The target is a catechol 2,3-dioxygenase-like lactoylglutathione lyase family enzyme from Actinomycetes, and the binder is a 94-residue helical miniprotein.

Target sequence: MFITGVRHLKIWVTDLGRSRAFYEKVFRLEHSISFADDDGVVRGMSFRIPGVAFELAIRENPELAKAMHDADPFALATTREGLEQWVEHLDRLDIWHPPIVRASRGWACGFRDPDGIQIRLYAYDEEVAGETGDHVVSGGAPKKWMGS
Starting binder sequence: MSMEEEFEELWKKFSKVKDLGELIELAKEVLEFLEKYEDEMPEEYKFFKEFLEELIELDDDDDDDDDEYYELLIELFWRIYSMFTYIEESIFRR

A model of the two together, with the target as the first chain:
Amino acid sequence: MFITGVRHLKIWVTDLGRSRAFYEKVFRLEHSISFADDDGVVRGMSFRIPGVAFELAIRENPELAKAMHDADPFALATTREGLEQWVEHLDRLDIWHPPIVRASRGWACGFRDPDGIQIRLYAYDEEVAGETGDHVVSGGAPKKWMGS
Amino acid sequence: MSMEEEFEELWKKFSKVKDLGELIELAKEVLEFLEKYEDEMPEEYKFFKEFLEELIELDDDDDDDDDEYYELLIELFWRIYSMFTYIEESIFRR
Repeated sequence: MFITGVRHLKIWVTDLGRSRAFYEKVFRLEHSISFADDDGVVRGMSFRIPGVAFELAIRENPELAKAMHDADPFALATTREGLEQWVEHLDRLDIWHPPIVRASRGWACGFRDPDGIQIRLYAYDEEVAGETGDHVVSGGAPKKWMGS
Repeated sequence: MSMEEEFEELWKKFSKVKDLGELIELAKEVLEFLEKYEDEMPEEYKFFKEFLEELIELDDDDDDDDDEYYELLIELFWRIYSMFTYIEESIFRR
């Protein structure tokens, strides 16, 4: 019994047209399939990203999209050099992002889609990425921040 | 300088912040701005003030802890960014 990869990442959005425009602007997308509701209205789309094994899917559902606001559900893998290229790309698109920060297994950055879902970008530092254990990673939040 | 001009200067400073120490210094300036213009602020002002005061307290807790807050920094940047955008939409209507 095994898993061979990620089939798709599904993102709930409040407005399909707005989110399609955003994701087409940020990623190089190739349309794959559209999904219609019982009345024949297109409520979702799926896209391929060249060179990436999974599809990106967006589905219009304002209640689920609002419930997922601020969520950080996944991280997209890249290299350290790829992170720098992503920062430049986001800057050219006028999409705000934090600076690249050191994280437990490498470096991270990210941005948000129009509904506030975080799209994390993560480059592993090969010297530490394979490390495992049941200890708390140094650099965790102070106790007073963990319960907020 | 007008309230809007002061706000834009703070936003410009935020765009240049690169670490926790600089973020804490910005937080002090933002808190002063919020207090100066308290009557103009949305009701969320009290939550913004509380957050900024907590962030500023990190300055005194342990000055060698920048590495200990790596995982937190992205969230702190997002909370500051969200505050800026909320004020802009609520007061300046962009």

Nobody has made or tested any binder described here: the structures are computed, and so is every effect on binding.

The site on the target mixes three kinds of surface. W96, P98, P99 and V101 form a greasy patch. Charged residues lie near it: basic R112 and R120, acidic D70 and D72. A loop near the end of the chain, from V137 to M146, adds small residues plus K144 and W145.

The binder's helix 4 does most of the work. Its L73, I74, F77 and W78 cover the greasy patch and its surroundings, while Y81 and, from helix 1, F14 rest against W96. Helix 3 reaches W145 through F51, E54 and L58, and its E57 pairs with K144. Each step below changes the incumbent, the best design so far.

## Step 1: Y70A and W78Y

Both residues are on the binder's helix 4. Y70 lies against the target's R102, and W78 covers W96, P98, F111 and R112. Is the predicted binding lower or higher after Y70A and W78Y?

Higher. The modelled pose shifts. Y78 keeps all four of W78's contacts and adds an H-bond to the backbone of R112, while A70 now rests on A103. A smaller ring that can also H-bond may suit this spot, though the two mutations are not separated. Both carry forward.

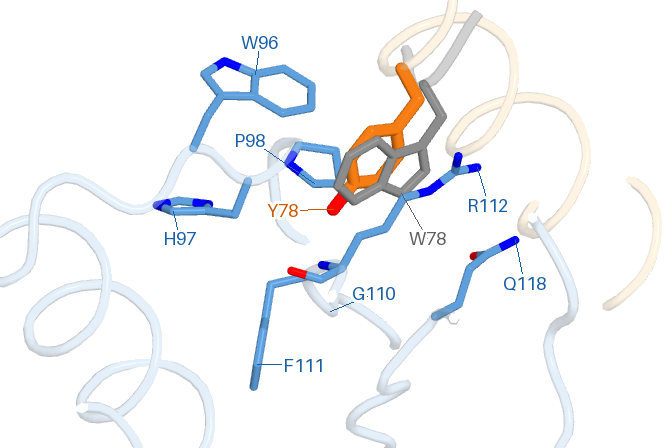
Close-up of W78Y, with the old side chain in gray, the new one in orange and target residues W96, H97, P98, G110, F111, R112 and Q118 in blue. These views use one predicted model apiece and draw its polar contacts as dashes; only those that persist from model to model count as bonds in the text.

## Step 2: D59T and Y81F

Binder D59, on helix 3, only grazes the target's G139 and G140. Y81, on helix 4, stacks against W96. Will the target be bound less tightly after D59T and Y81F?

Yes, far less tightly, according to the prediction. The model no longer places the binder with any confidence, so there are no new contacts to read. The old ones don't explain so large a drop either, since Y81F keeps the aromatic ring. The incumbent stays.

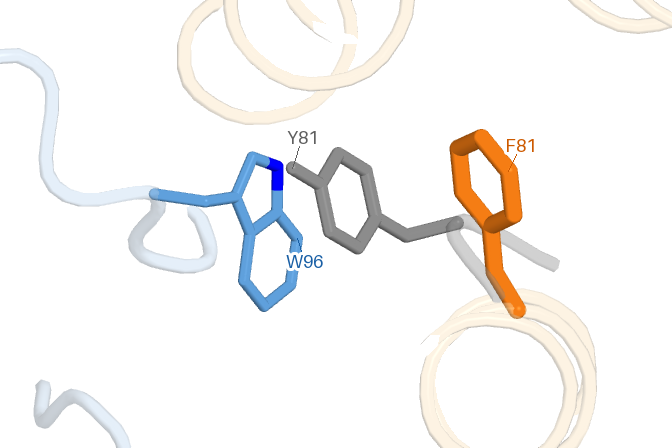
Close-up of Y81F beside the target's W96.

## Step 3: F14K, E54V and Y78F

F14, on helix 1, packs against the target's W96. E54, on helix 3, leans on W145. Y78 has the contacts it gained in step 1. Up, down, or flat: how does the triple mutation affect predicted binding?

Down, and steeply. Again no trustworthy pose emerges. One plausible cause is F14K, which puts a charged chain where a ring met W96, but the three mutations arrive together and none can be blamed alone. The incumbent stays.

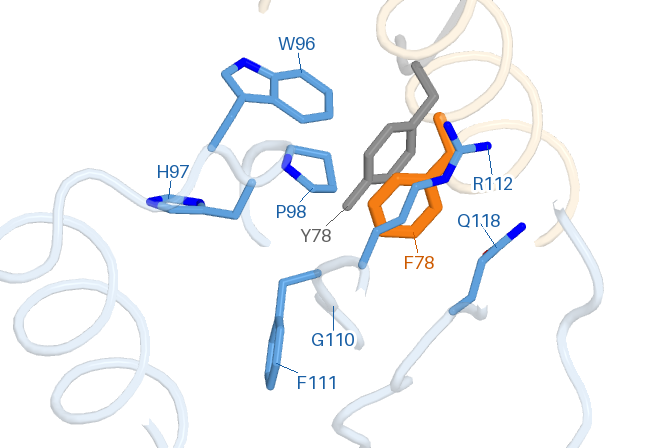
Close-up of Y78F with target residues W96, H97, P98, G110, F111, R112 and Q118.

## Step 4: E71D

Binder E71, on helix 4, sits close to the target's D72, an uncomfortable pairing of two negative charges. E71D keeps the charge and shortens the side chain. Is the predicted binding lower or higher?

Higher. D71 is still near D72, but it now forms a salt bridge with the target's R120. That new attraction probably offsets the repulsion, and as the only mutation here, E71D earns the credit. It carries forward.

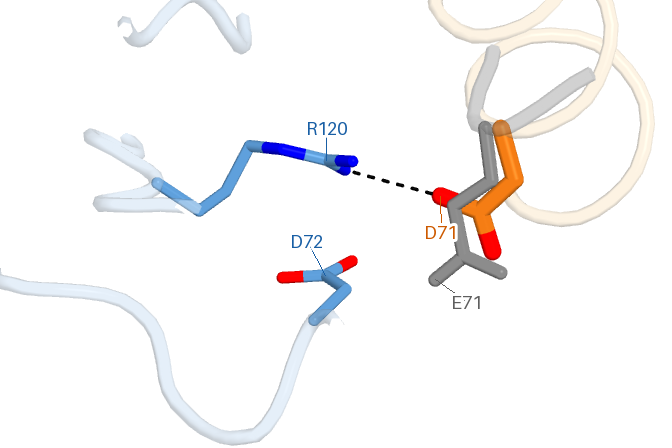
Close-up of E71D with target residues D72 and R120.

## Step 5: V17W, D66Y and E68Y

All three positions are in binder loops. V17 brushes P99, D66 skims the target from A103 and S104 to V137, S138 and G140, and E68 H-bonds to S138. Will the target be bound less tightly once all three become large aromatics?

Yes, much less tightly, by prediction. The model loses its confident placement of the binder. Three bulky rings may be more than these loops can fit against the target, but the step cannot say which one matters. The incumbent stays.

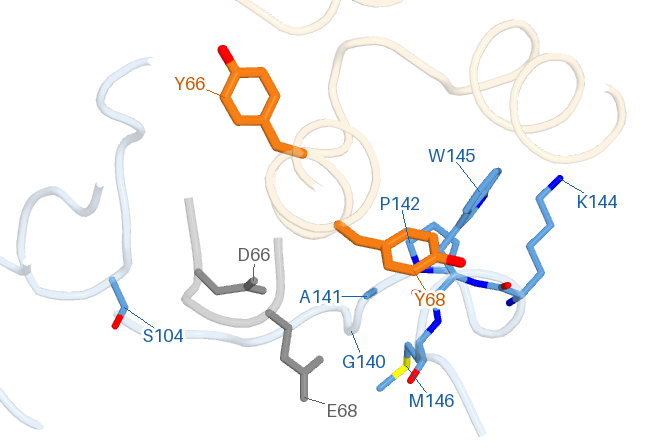
Close-up of D66Y and E68Y, with the variant laid onto the earlier design's pose, near target residues S104, G140, A141, P142, K144, W145 and M146.

## Step 6: K18E, D67P and Y81Q

K18, in a loop, barely reaches the target's P99. D67, in the loop before helix 4, H-bonds to S104 and Y122. Y81 rests on W96. Up, down, or flat: where does predicted binding go?

Down. Q81 stays on W96 and even H-bonds to it, and E18 still just grazes P99. P67 touches S104 but has lost D67's H-bonds, as proline's side chain cannot form them. That loss is a reasonable suspect, not a proven one. The incumbent stays.

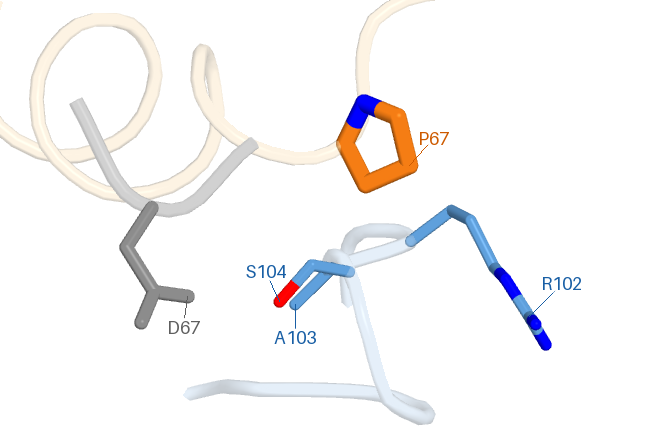
Close-up of D67P, with the old binder laid onto the new pose, near target residues R102, A103 and S104.

## Step 7: L55Q and E75A

Binder L55, on helix 3, lightly touches W145. E75, on helix 4, forms a salt bridge with the target's R112. Is the predicted binding lower or higher after L55Q and E75A?

Lower. Neither new residue holds a steady contact, the pose shifts, and D71 loses its salt bridge with R120. With two charge pairs gone, a weaker predicted interface makes sense, though L55Q may contribute. The incumbent stays.

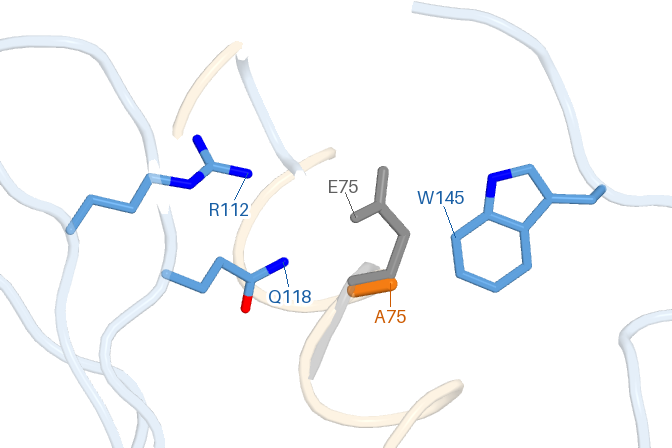
Close-up of E75A with target residues R112, Q118 and W145.

## Step 8: E68F, L76M and S82D

E68 H-bonds to the target's S138 from its loop. On helix 4, L76 packs against W145, while S82 has no steady partner. Will the target be bound less tightly after these three mutations?

No, more tightly, the model predicts. D82 forms a salt bridge with R112, replacing the one from E75, although it also sits near the target's acidic D70. M76 stays on W145, and F68 touches nothing steadily. The new charge pair is the clearest candidate for the gain, but the mutations are not tested apart. All three carry forward.

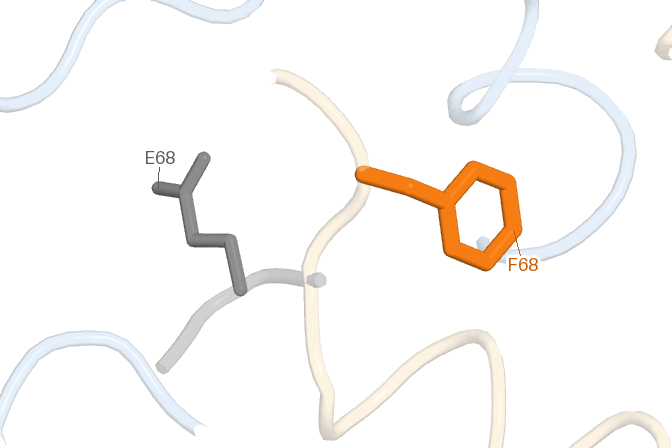
Close-up of E68F, with the old binder laid onto the new pose and no target residue close enough to be drawn.

## Step 9: F77W

Binder F77, on helix 4, packs against the target's P98 and P99. F77W swaps in a larger aromatic. Up, down, or flat?

Down, by prediction, even though W77 keeps both prolines and reaches W96 as well. More contact is not always better: the larger ring may crowd a spot that phenylalanine already fills. The incumbent stays.

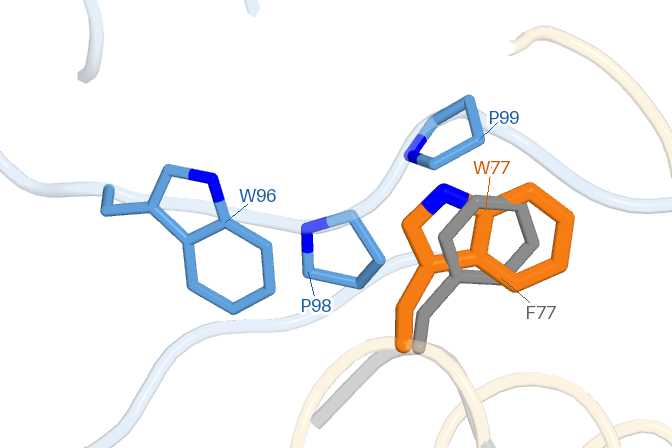
Close-up of F77W with target residues W96, P98 and P99.

## Step 10: L55W

In the incumbent, binder L55 packs against the target's W145. Is the predicted binding lower or higher with tryptophan there?

Neither; it is essentially the same. W55 also packs on W145. The loop residues D65 and D67 gain backbone H-bonds with S104, while F51 lets go of W145 and I74 of A108. These gains and losses may simply cancel. The incumbent stays.

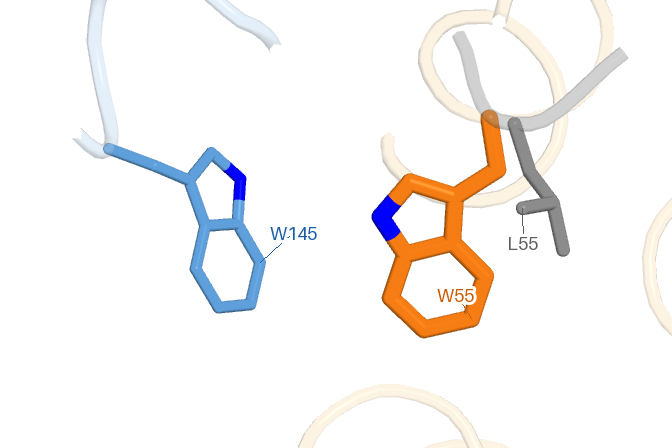
Close-up of L55W beside the target's W145.

## Step 11: F51W

Binder F51, on helix 3, also packs against W145. Will the target be bound less tightly after F51W?

No, equally tightly, as far as the model can tell. W51 has no steady contact with the target, while Y69 picks up A141. The contact between F51 and W145 therefore seems to add little. The incumbent stays.

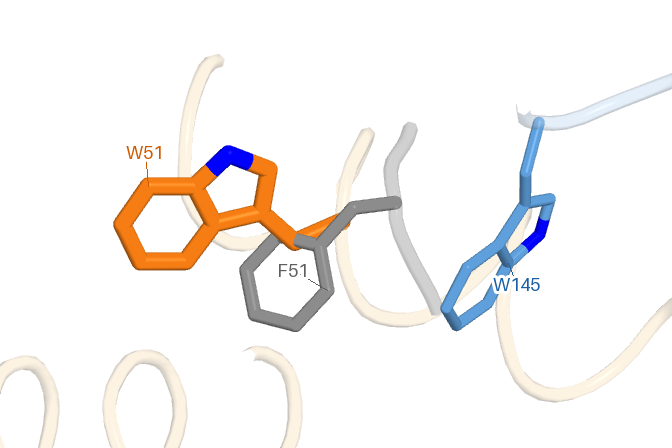
Close-up of F51W beside the target's W145.

## Step 12: E54G and F77W

Binder E54 packs against the target's K144 and W145, and F77 against P98 and P99. Up, down, or flat: how does this pair affect predicted binding?

Down. G54, with no side chain, only grazes W145, and W77 again spans W96, P98 and P99. F77W was already unfavorable alone, so this step doesn't show whether E54G adds harm. The incumbent stays.

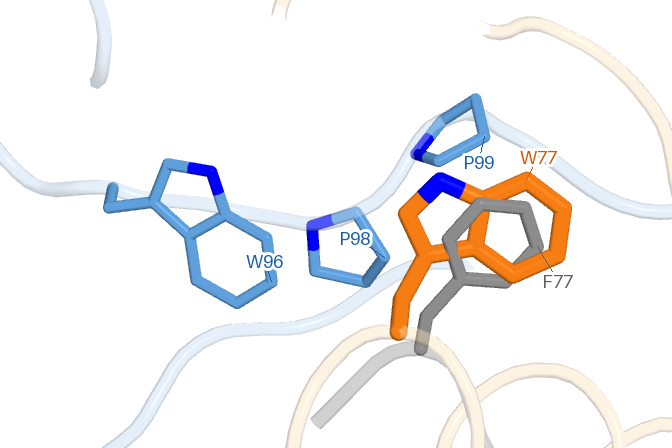
Close-up of F77W, made together with E54G, with target residues W96, P98 and P99.

## Step 13: V17A and Y78F

V17 grazes the target's P99. Y78 packs on W96, P98, F111, R112 and Q118, and H-bonds to the backbone of F111. Is the predicted binding lower or higher after V17A and Y78F?

Neither; it barely moves. F78 keeps every packing contact and loses only the H-bond. The ring therefore seems to matter more here than the hydroxyl, unless V17A hides a small cost. The incumbent stays.

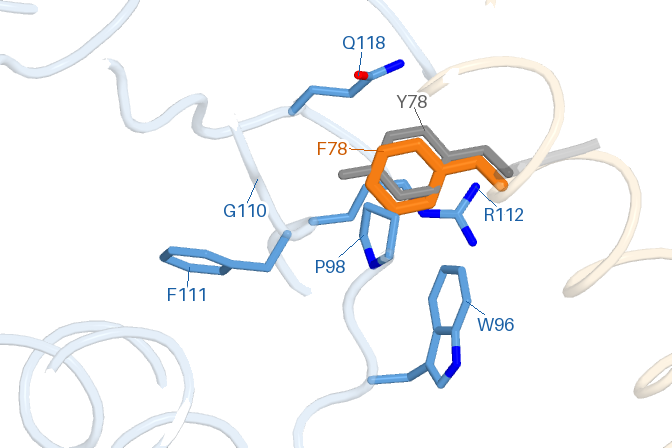
Close-up of Y78F with target residues W96, P98, G110, F111, R112 and Q118.

## Step 14: F14L and E54G

Binder F14 packs against the target's W96, and E54 against K144 and W145. Will the target be bound less tightly after F14L and E54G?

Yes, less tightly, by prediction. L14 still meets W96, but without an aromatic ring, and G54 gives up most of E54's contact. Either loss could be responsible. The incumbent stays.

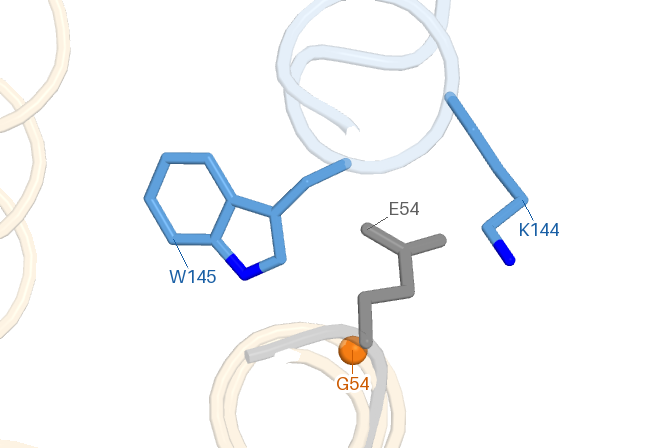
Close-up of E54G with target residues K144 and W145.

## Step 15: Y69D and E75M

Binder Y69, just before helix 4, lightly touches the target's V137. E75, on helix 4, H-bonds to Q118. Up, down, or flat?

Up, the model predicts. D69 settles on V137 and M75 on the target's D70, while the binder's R79 gains a salt bridge with D70. Removing a negative charge close to D70 may help, though Y69D could share the credit. Both carry forward.

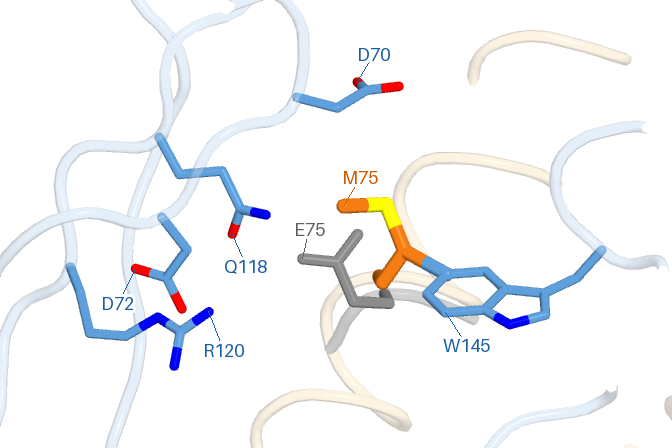
Close-up of E75M with target residues D70, D72, Q118, R120 and W145.

## Step 16: D63Y and F77W

Binder D63, in the loop after helix 3, just grazes G139. F77 still covers P98 and P99. Is the predicted binding lower or higher after D63Y and F77W?

Lower. Y63 H-bonds to the backbone of G140 and packs on A141 and P142, but the pose shifts and M75 loses D70. W77 touches W96, P98 and P99, as before. The drop fits the earlier results for F77W, while D63Y's own effect stays unknown. The incumbent stays.

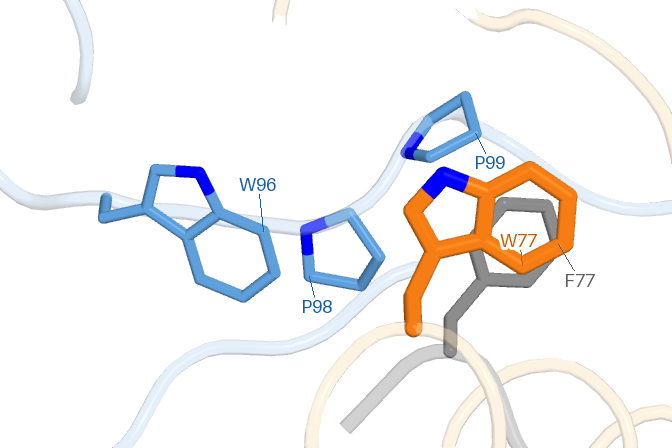
Close-up of F77W, made together with D63Y, with target residues W96, P98 and P99.

## The best design

The best design is the one from step 15. It carries E68F, Y69D, Y70A, E71D, E75M, L76M, W78Y and S82D, and its predicted binding is far stronger than the starting design's.

Final binder sequence: MSMEEEFEELWKKFSKVKDLGELIELAKEVLEFLEKYEDEMPEEYKFFKEFLEELIELDDDDDDDDDFDADLLIMMFYRIYDMFTYIEESIFRR

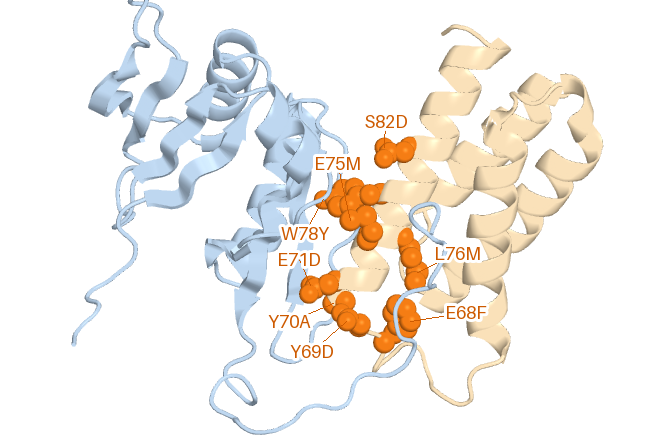
The whole final complex, with the target in pale blue, the binder in pale orange and the side chains that differ from the start as orange spheres.

## What this target wants from a binder

The predictions favor a helix that lays fitted aromatics on the greasy patch and places charges with care around it. At 77, keep phenylalanine: tryptophan does worse alone and in both pairs. At 78, a tyrosine or phenylalanine ring appears to be enough. Aromatics at 14 and 81 look worth keeping against W96, but their replacements were always tested in company.

For charge, aspartate at 71 is the clearest lesson, since it gains R120 as a single mutation. Aspartate at 82 probably helps by pairing with R112. Methionine at 75 seems to suit the ground near D70, now that D82 holds R112; alanine there did worse when E75 was still R112's partner.

Positions 51 and 55 near W145 tolerate tryptophan without gain. Avoid crowding the loops with several large aromatics at once, and be wary of proline at 67 and glycine at 54, although neither was tested alone. Above all, don't judge a mutation by how many residues it touches: F77W adds a contact and is still predicted to bind less well.